Mutating a minibinder against a bacterial acetyltransferase

The target is a bacterial GNAT family N-acetyltransferase: MSSEIQIRPALAGDADVIARFNALLAWETEGLRLEPETVLAGVRTALADPAKGRYFVAEHSGLVVGQLMHTREWSDWRNGDLWWIQSVFVDEPFRGRGVFRALFDHLQALARNDPDVAGLRLYVEHANARAKAVYASLGLRAAHYEVLESVWRNVPTAGASGAGATDSDAGAERLSGRGPGT

The starting design is a 94-residue minibinder: GVTLDDVLDELQDIIERAIEANAETDPDAAEDLEDIHWDYMLFEPDGNVNENNFDSIERLFDDLEELFEEYPSDDNDAFLEELRELFEVFEELR

Co-folded model of the target and the binder:
């Protein structure tokens, strides 16, 4: 185990780096330019209210180099929570160095040690075979459900209207950020 | 024509075969390959790869080359040759 990567809960002071990572994730996986003030406000809201979600950050030598967030869905059939993994990002210079492994192992340990947690879920784009292969290697299998939605507040984007705006439904929470807006 | 998605598919195939080949003989190499697999394939798009992804894909080639050079073996030398041939295909897409 490398002592160079440490995982901790995110703090209010992490809001700017988390917002930057969310913007990079959306751009790199969906070609989506998030509106900066909206994403920062959303991150600050989540950091202030654990009921909305919980961020964890990976540190290397005092720098935040990766993140993971989860939300919670209560399942009455299981009498327990399902944790939805979201907003996973590893800063490009630190890829291939065990950052994702550290983030995922930390979350999985928390979930498995909590008697109220019944499992983990995530979204992955239907066509994203490469990400599906990664998640399969981690023990995540396709569910028997499709996601159907009726969304009337799209993700705010920068540089919208008339020049390159997309009608993306990136409001669905996704680990890879590849949305159904194709 | 060959696309950047085709290149990423081939890179993933190389990685997955290399993980299997190293699992018993060089477990540290297999673990490093898993970390490359996870960290890169989760953040590269599928079906929408574009010019913004060239630098990231090139770094993936670089990381794999360094890994195969760090863990020499008959299998890994063969994977390194495959990687180098694929890199020439990648460079023609620029």
């Amino acid at each position: 185990m490398s002592s160079e990567i440490q995982i901790r809960p995110a703090l209010a002071g992490d809001a700017d780096v988390i917002a930057r990572f969310n913007a990079l994730l959306a751009w790199e996986t969906e070609g989506l330019r998030l509106e900066p003030e909206t994403v920062l406000a959303g991150v600050r809201t989540a950091l202030a209210d654990p009921a909305k979600g919980r961020y964890f950050v990976a540190e290397h030598s005092g720098l935040v180099v990766g993140q993971l967030m989860h939300t919670r869905e209560w399942s009455d059939w299981r009498n327990g929570d399902l944790w939805w993994i979201q907003s996973v990002f590893v800063d490009e210079p630190f890829r291939g160095r065990g950052v994702f492994r550290a983030l995922f192992d930390h979350l999985q340990a928390l979930a498995r040690n909590d008697p109220d947690v019944a499992g983990l879920r995530l979204y992955v784009e239907h066509a994203n075979a490469r990400a599906k292969a990664v998640y399969a290697s981690l023990g995540l299998r396709a569910a028997h459900y499709e996601v159907l939605e009726s969304v009337w507040r799209n993700v705010p984007t920068a540089g919208a209207s008339g020049a390159g705006a997309t009608d993306s439904d990136a409001g669905a929470e996704r680990l890879s950020g590849r949305g159904p807006g194709t | 024509g060959v696309t950047l998605d085709d290149v990423l598919d081939e890179l993933q195939d190389i990685i997955e075969r290399a993980i299997e080949a190293n699992a018993e003989t060089d477990p540290d190499a297999a673990e490093d390959l898993e970390d490359i697999h996870w960290d890169y394939m989760l953040f590269e798009p599928d079906g929408n790869v574009n010019e913004n992804n060239f630098d990231s894909i090139e770094r993936l080639f670089d990381d794999l080359e360094e890994l195969f050079e760090e863990y020499p073996s008959d299998d890994n030398d063969a994977f390194l040759e495959e990687l180098r041939e694929l890199f020439e295909v990648f460079e023609e897409l620029r």

All structures and outcomes here come from computational predictions of the interface, not from measurements.

The first candidate carries p.Glu31Asp + p.Glu44His, and the predicted interaction is essentially undisturbed. In the binder's second helix, the shorter Asp31 gives up a salt bridge to target Arg101 and hydrogen-bonds to it through the backbone instead. His44, in the following loop, makes a backbone hydrogen bond to target Arg130. The starting design remains the template, the best design so far, on which each candidate is built and against which it is judged.

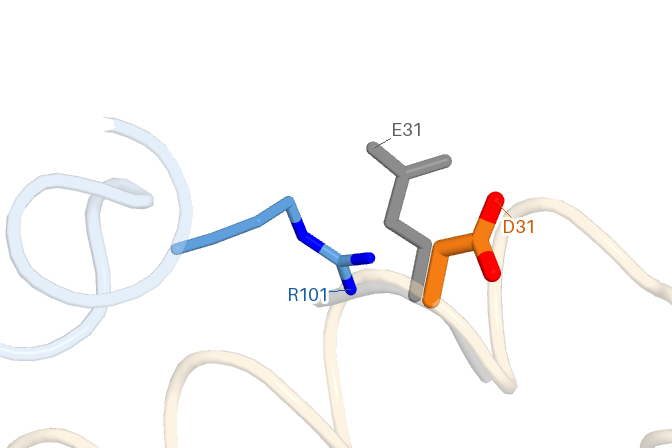
Position 31 in p.Glu31Asp beside target Arg101, with the old side chain gray, the new one orange and target residues blue. Dashes in these pictures mark polar contacts in a single prediction; a bond that most other predictions lack is treated as absent in the text.

Carrying p.Leu8Thr + p.Asn48Leu, the next candidate is predicted to bind more strongly. Thr8, in the binder's first helix, rests against target Arg130 as leucine did. In the loop, Asn48 only grazed target Arg178, whereas Leu48 settles against target Thr29 and Glu30. That new nonpolar contact is a plausible source of the gain, although neither mutation is tested alone. This candidate becomes the template.

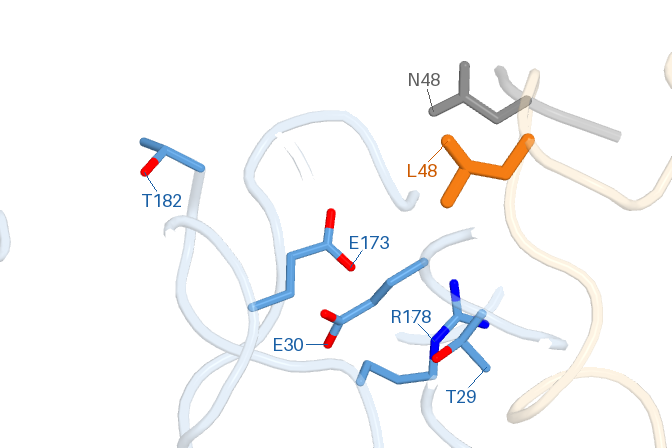
The p.Asn48Leu site with target Thr29, Glu30 and Arg178.

For p.Thr8Leu + p.His37Phe, the prediction is a large decrease in binding. Leu8 still meets target Arg130, and Phe37, in the second helix, extends histidine's contact with target Val134 to Ala133. Elsewhere, binder Gln12 and Glu44 lose hold of target Arg130, and binder Pro45 leaves target Thr29. These indirect losses may matter, since the mutated sites themselves show no obvious fault.

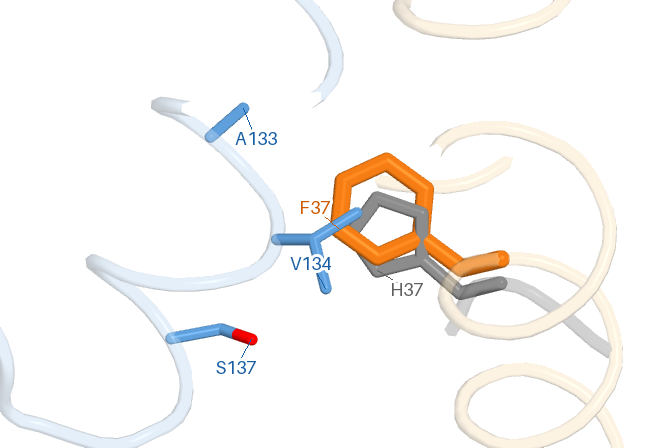
The p.His37Phe site with target Ala133, Val134 and Ser137.

The p.Asp35Asn + p.Asn52Arg change seems to hurt predicted binding badly. Binder Asp35, in the second helix, forms a salt bridge with target Arg101, which neutral asparagine reduces to a hydrogen bond. Arg52, in the third helix, gains a salt bridge to target Glu28 where asparagine had no steady partner. The lost charge pair may be worth more than the new one.

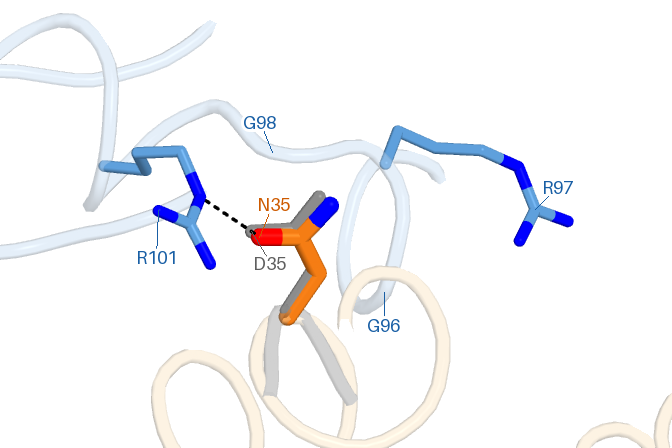
The p.Asp35Asn site with target Gly98 and Arg101.

What p.Pro45Asn + p.Val49Lys does to modelled binding is weaken it. In the binder's loop, Asn45 keeps proline's contact with target Thr29, hydrogen-bonds to that residue's backbone and reaches target Asn128, but loses the backbone hydrogen bond to target Arg130. Position 49 has no steady partner before or after. Losing proline's rigidity could also loosen the loop.

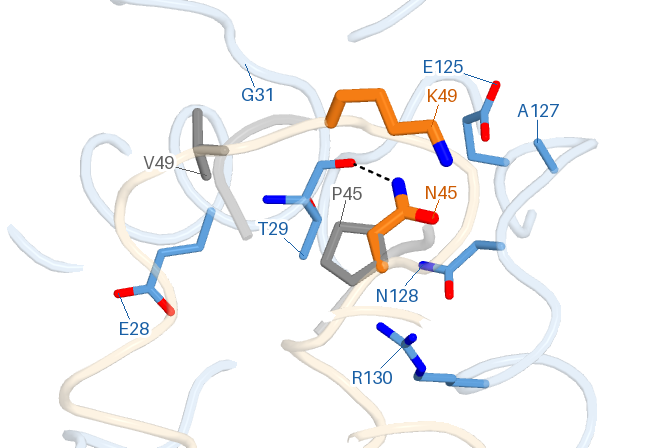
The p.Pro45Asn and p.Val49Lys sites with target Thr29, Asn128 and Arg130.

With p.Asn52Arg + p.Arg59His, the computed interaction stays about the same, and the template stands. Arg52 again pairs with target Glu28 and also touches target Leu24, but sits near the like charge of target Arg95. His59, in the third helix, turns a glancing contact with target Glu92 into a hydrogen bond. Since Arg52 is tolerated here, suspicion for the earlier drop shifts toward p.Asp35Asn.

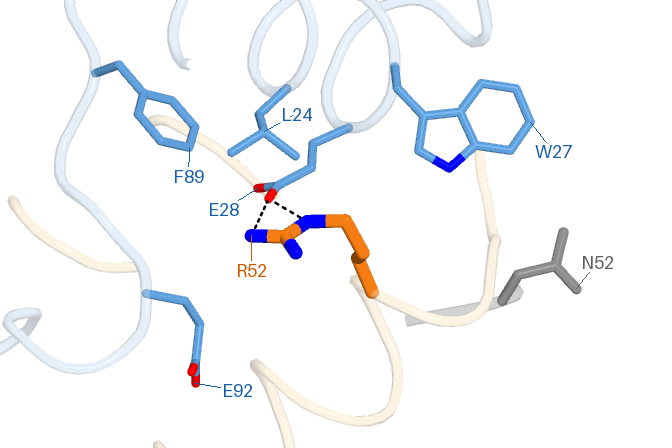
The p.Asn52Arg site with target Leu24, Trp27 and Glu28, the old binder laid onto the new pose.

Carrying p.Leu42Asn + p.Asp46Asn, the binder is predicted to be far weaker. Binder Leu42, in the second helix, normally nestles among target Phe100, Ala131, Val134 and Tyr135, while binder Asp46, in the loop, forms a salt bridge with target Arg130. A polar amide should suit that hydrophobic pocket poorly, but the candidate has no reliable pose, so its contacts cannot be read.

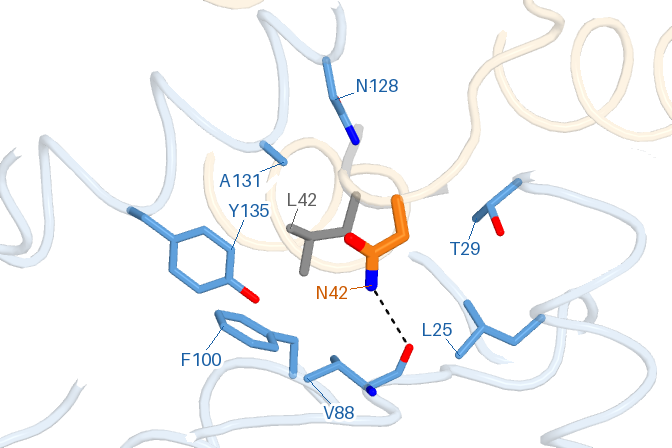
The p.Leu42Asn site with target Phe100, Ala131 and Tyr135.

For p.His37Asp + p.Leu42Pro, predicted binding falls sharply. Again the binder cannot be placed with confidence, so any explanation is tentative. Aspartate puts a charge where histidine lay against target Val134, and proline both removes leucine's pocket-filling side chain and tends to disrupt a helix.

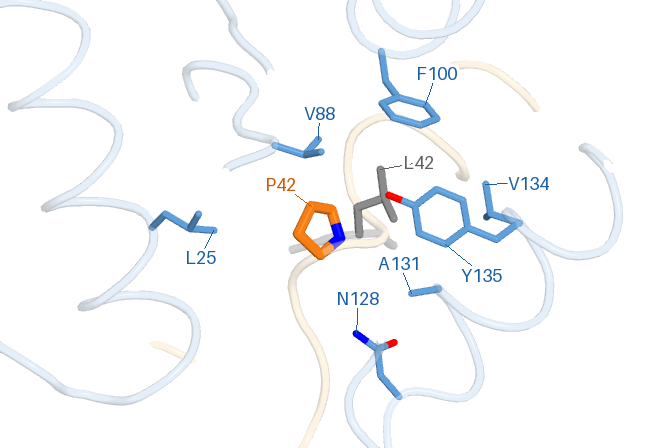
The p.Leu42Pro site with target Phe100, Ala131, Val134 and Tyr135.

The p.Glu31Met + p.Glu44Val change seems to do little to modelled binding. Met31 and Val44 keep their backbone hydrogen bonds to target Arg101 and Arg130 respectively, bonds that need no particular side chain. Binder Asp46 gains contact with target Ala129, while binder Leu48 slips off target Thr29. The template is unchanged.

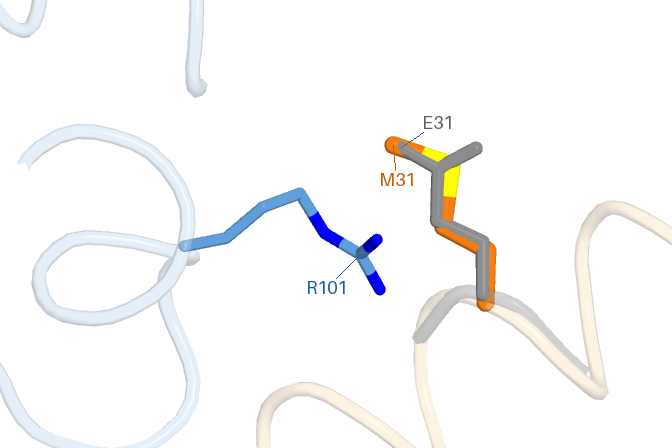
The p.Glu31Met site with target Arg101.

What p.Thr8Leu + p.Glu44Phe does to predicted binding is strengthen it. Leu8 lies against target Arg130, and Phe44 retains the backbone hydrogen bond to it. The new contacts arise elsewhere: binder Tyr40 meets target Gly96, binder Asp46 hydrogen-bonds to the backbone of target Ala129, and binder Ser56 reaches target Glu92. Phenylalanine may help seat the loop, but the contacts do not show how. Notice that p.Thr8Leu appeared earlier in a much poorer pair, so context matters. Both mutations enter the template.

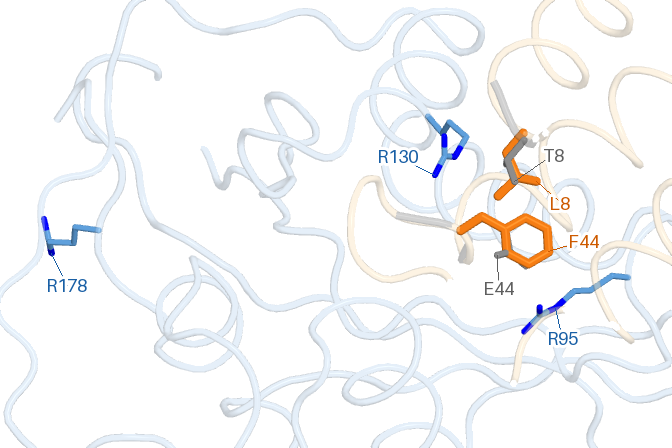
The p.Glu44Phe and p.Thr8Leu sites with target Arg95, Arg130 and Arg178.

With p.Leu8Phe + p.Asp55Thr, the modelled interaction is severely undermined. Phe8 still touches target Arg130, but binder Asp5 loses its backbone hydrogen bond there, binder Gln12 pulls away, and binder His37 leaves target Val134. Thr55, in the third helix, merely brushes target Glu92, where aspartate had no steady contact. The bulky ring may displace the first helix.

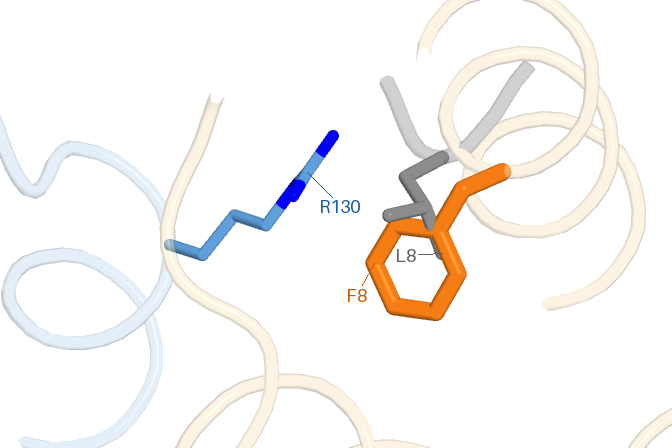
The p.Leu8Phe site with target Arg130.

Carrying p.His37Phe + p.Asp46Ser, the binder is predicted to be about as strong as the template, which stays. Phe37 again spans target Ala133 and Val134, so it is not always damaging. Ser46 gives up the salt bridge to target Arg130 but hydrogen-bonds to the backbone of target Ala129 and Arg130 and touches Asn128. A charge at position 46 appears dispensable.

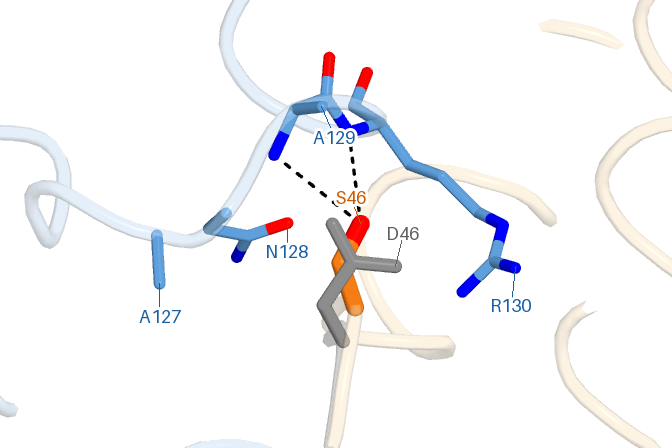
The p.Asp46Ser site with target Asn128, Ala129 and Arg130.

For p.Leu8Arg + p.Phe44Leu, the computed result is a large decrease in binding. Arg8 places a positive charge beside target Arg130, and binder Asp5 loses both its salt bridge and its backbone hydrogen bond to that residue. Leu44 only skims the same arginine, without phenylalanine's backbone bond. Repulsion is a likely contributor, though the two mutations cannot be separated.

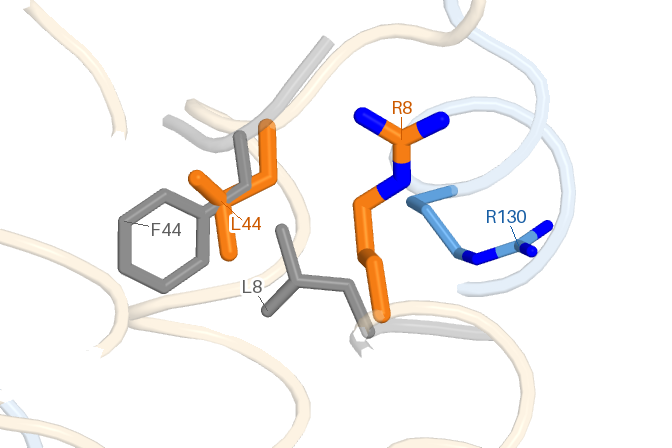
The p.Leu8Arg and p.Phe44Leu sites with target Arg130.

The p.Glu16Ile + p.Arg59Met change seems to make little difference to predicted binding, and is not kept. In the first helix, Ile16 loses only a faint contact with target Ala133. Met59 lies against target Glu92 and Pro93, giving up arginine's salt bridge and hydrogen bond to them but also its repulsion from target Arg97. These effects may cancel.

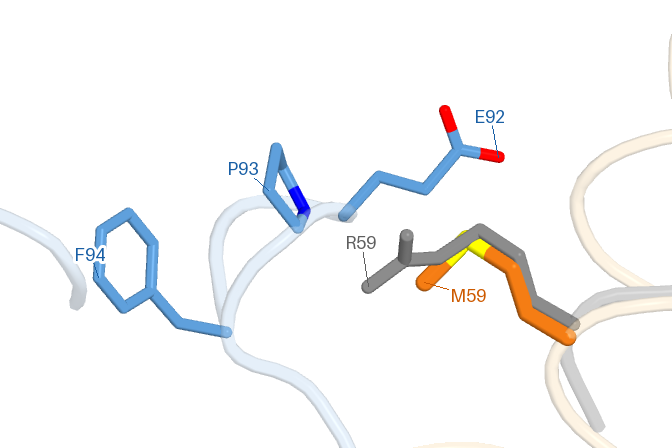
The p.Arg59Met site with target Glu92, Pro93 and Phe94.

What p.Glu31Leu + p.Leu42Phe does to computed binding is weaken it. Leu31 keeps the backbone bond to target Arg101, though not glutamate's packing. Phe42 touches the same pocket residues as leucine, but neighboring binder Phe43 loses target Val88. Since other substitutions at position 31 were tolerated, crowding by the larger ring is the likelier explanation.

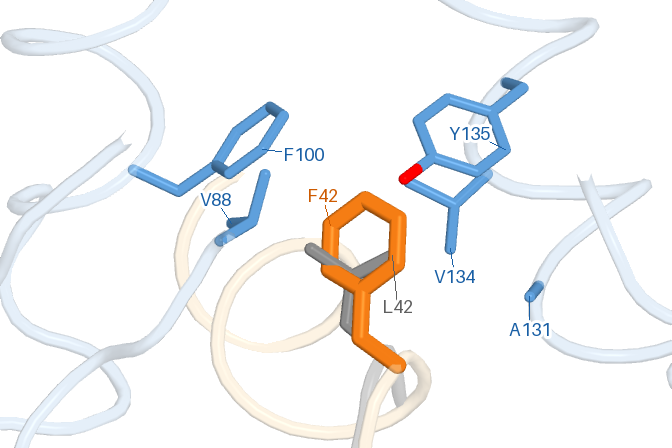
The p.Leu42Phe site with target Val88, Phe100, Ala131, Val134 and Tyr135.

With p.Leu42Ala + p.Asn52Leu, the predicted interaction is greatly undermined. Ala42 no longer reaches target Phe100 and only grazes the rest of the pocket. Leu52 finds a new contact with target Trp27, which apparently cannot compensate. Taken together, the position 42 variants suggest that the pocket selects for both hydrophobicity and size.

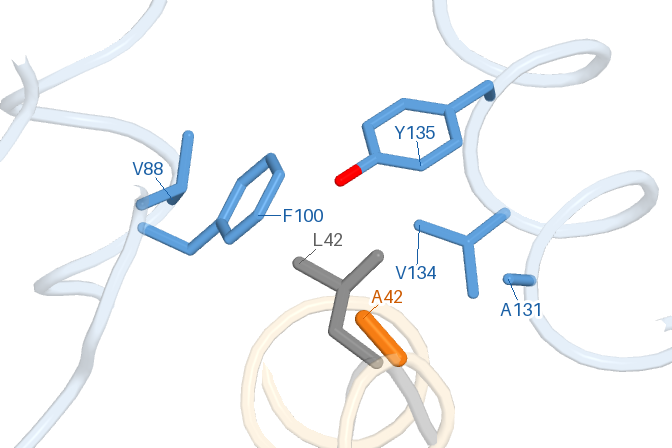
The p.Leu42Ala site with target Phe100, Ala131, Val134 and Tyr135.

Carrying p.Asp46Pro + p.Arg59His, the binder is predicted to be stronger. Pro46 rests on target Asn128, surrendering aspartate's bonds to target Ala129 and Arg130, and may stiffen the loop in a useful shape. His59 hydrogen-bonds to target Glu92, dropping arginine's salt bridge and its contacts with target Pro93 but escaping the like charge of target Arg97. Neither mutation is isolated, so the gain belongs to the pair, which enters the template.

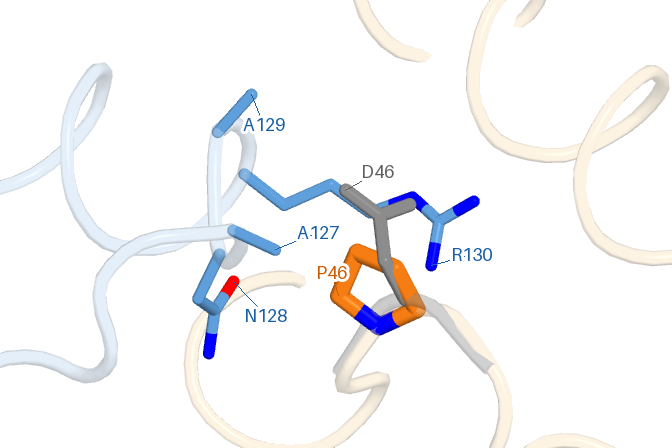
The p.Asp46Pro site with target Asn128, Ala129 and Arg130.

This template is the best design overall, with a confidently modelled interface and far better predicted binding than the start. Leucine is back at position 8, leaving p.Glu44Phe + p.Asp46Pro + p.Asn48Leu + p.Arg59His as the net change.

The final sequence is: GVTLDDVLDELQDIIERAIEANAETDPDAAEDLEDIHWDYMLFFPPGLVNENNFDSIEHLFDDLEELFEEYPSDDNDAFLEELRELFEVFEELR

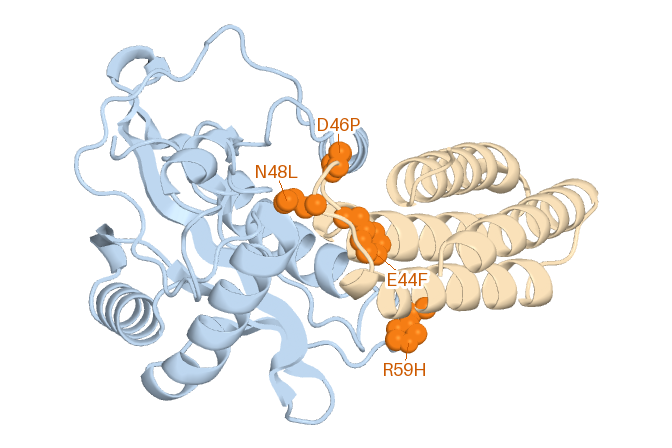
The final complex, target pale blue and binder pale orange, with side chains that differ from the start as orange spheres.

Against this target, the predictions favor a hydrophobic face on the binder's second helix, with Leu42 filling the pocket of target Phe100, Ala131, Val134 and Tyr135. Binder Trp38 and Phe43 pack extensively nearby, and binder Asp39 hydrogen-bonds to the target backbone from Gly96 to Phe100, although none of these is tested by mutation. Acids meet the target's arginines: binder Glu34 and Asp35 at Arg101, and binder Asp5 and Asp9 at Arg130, with leucine or threonine at position 8. The favored loop has Phe44, prolines at 45 and 46, and Leu48 against target Thr29 and Glu30, while binder His59 offers target Glu92 a hydrogen bond. Binder position 31 appears fairly permissive. With the caution that every mutation comes paired, the predictions argue against a smaller, bulkier or polar residue at binder position 42, an aromatic ring or positive charge at 8, removing the charge at 35, and replacing the proline at 45.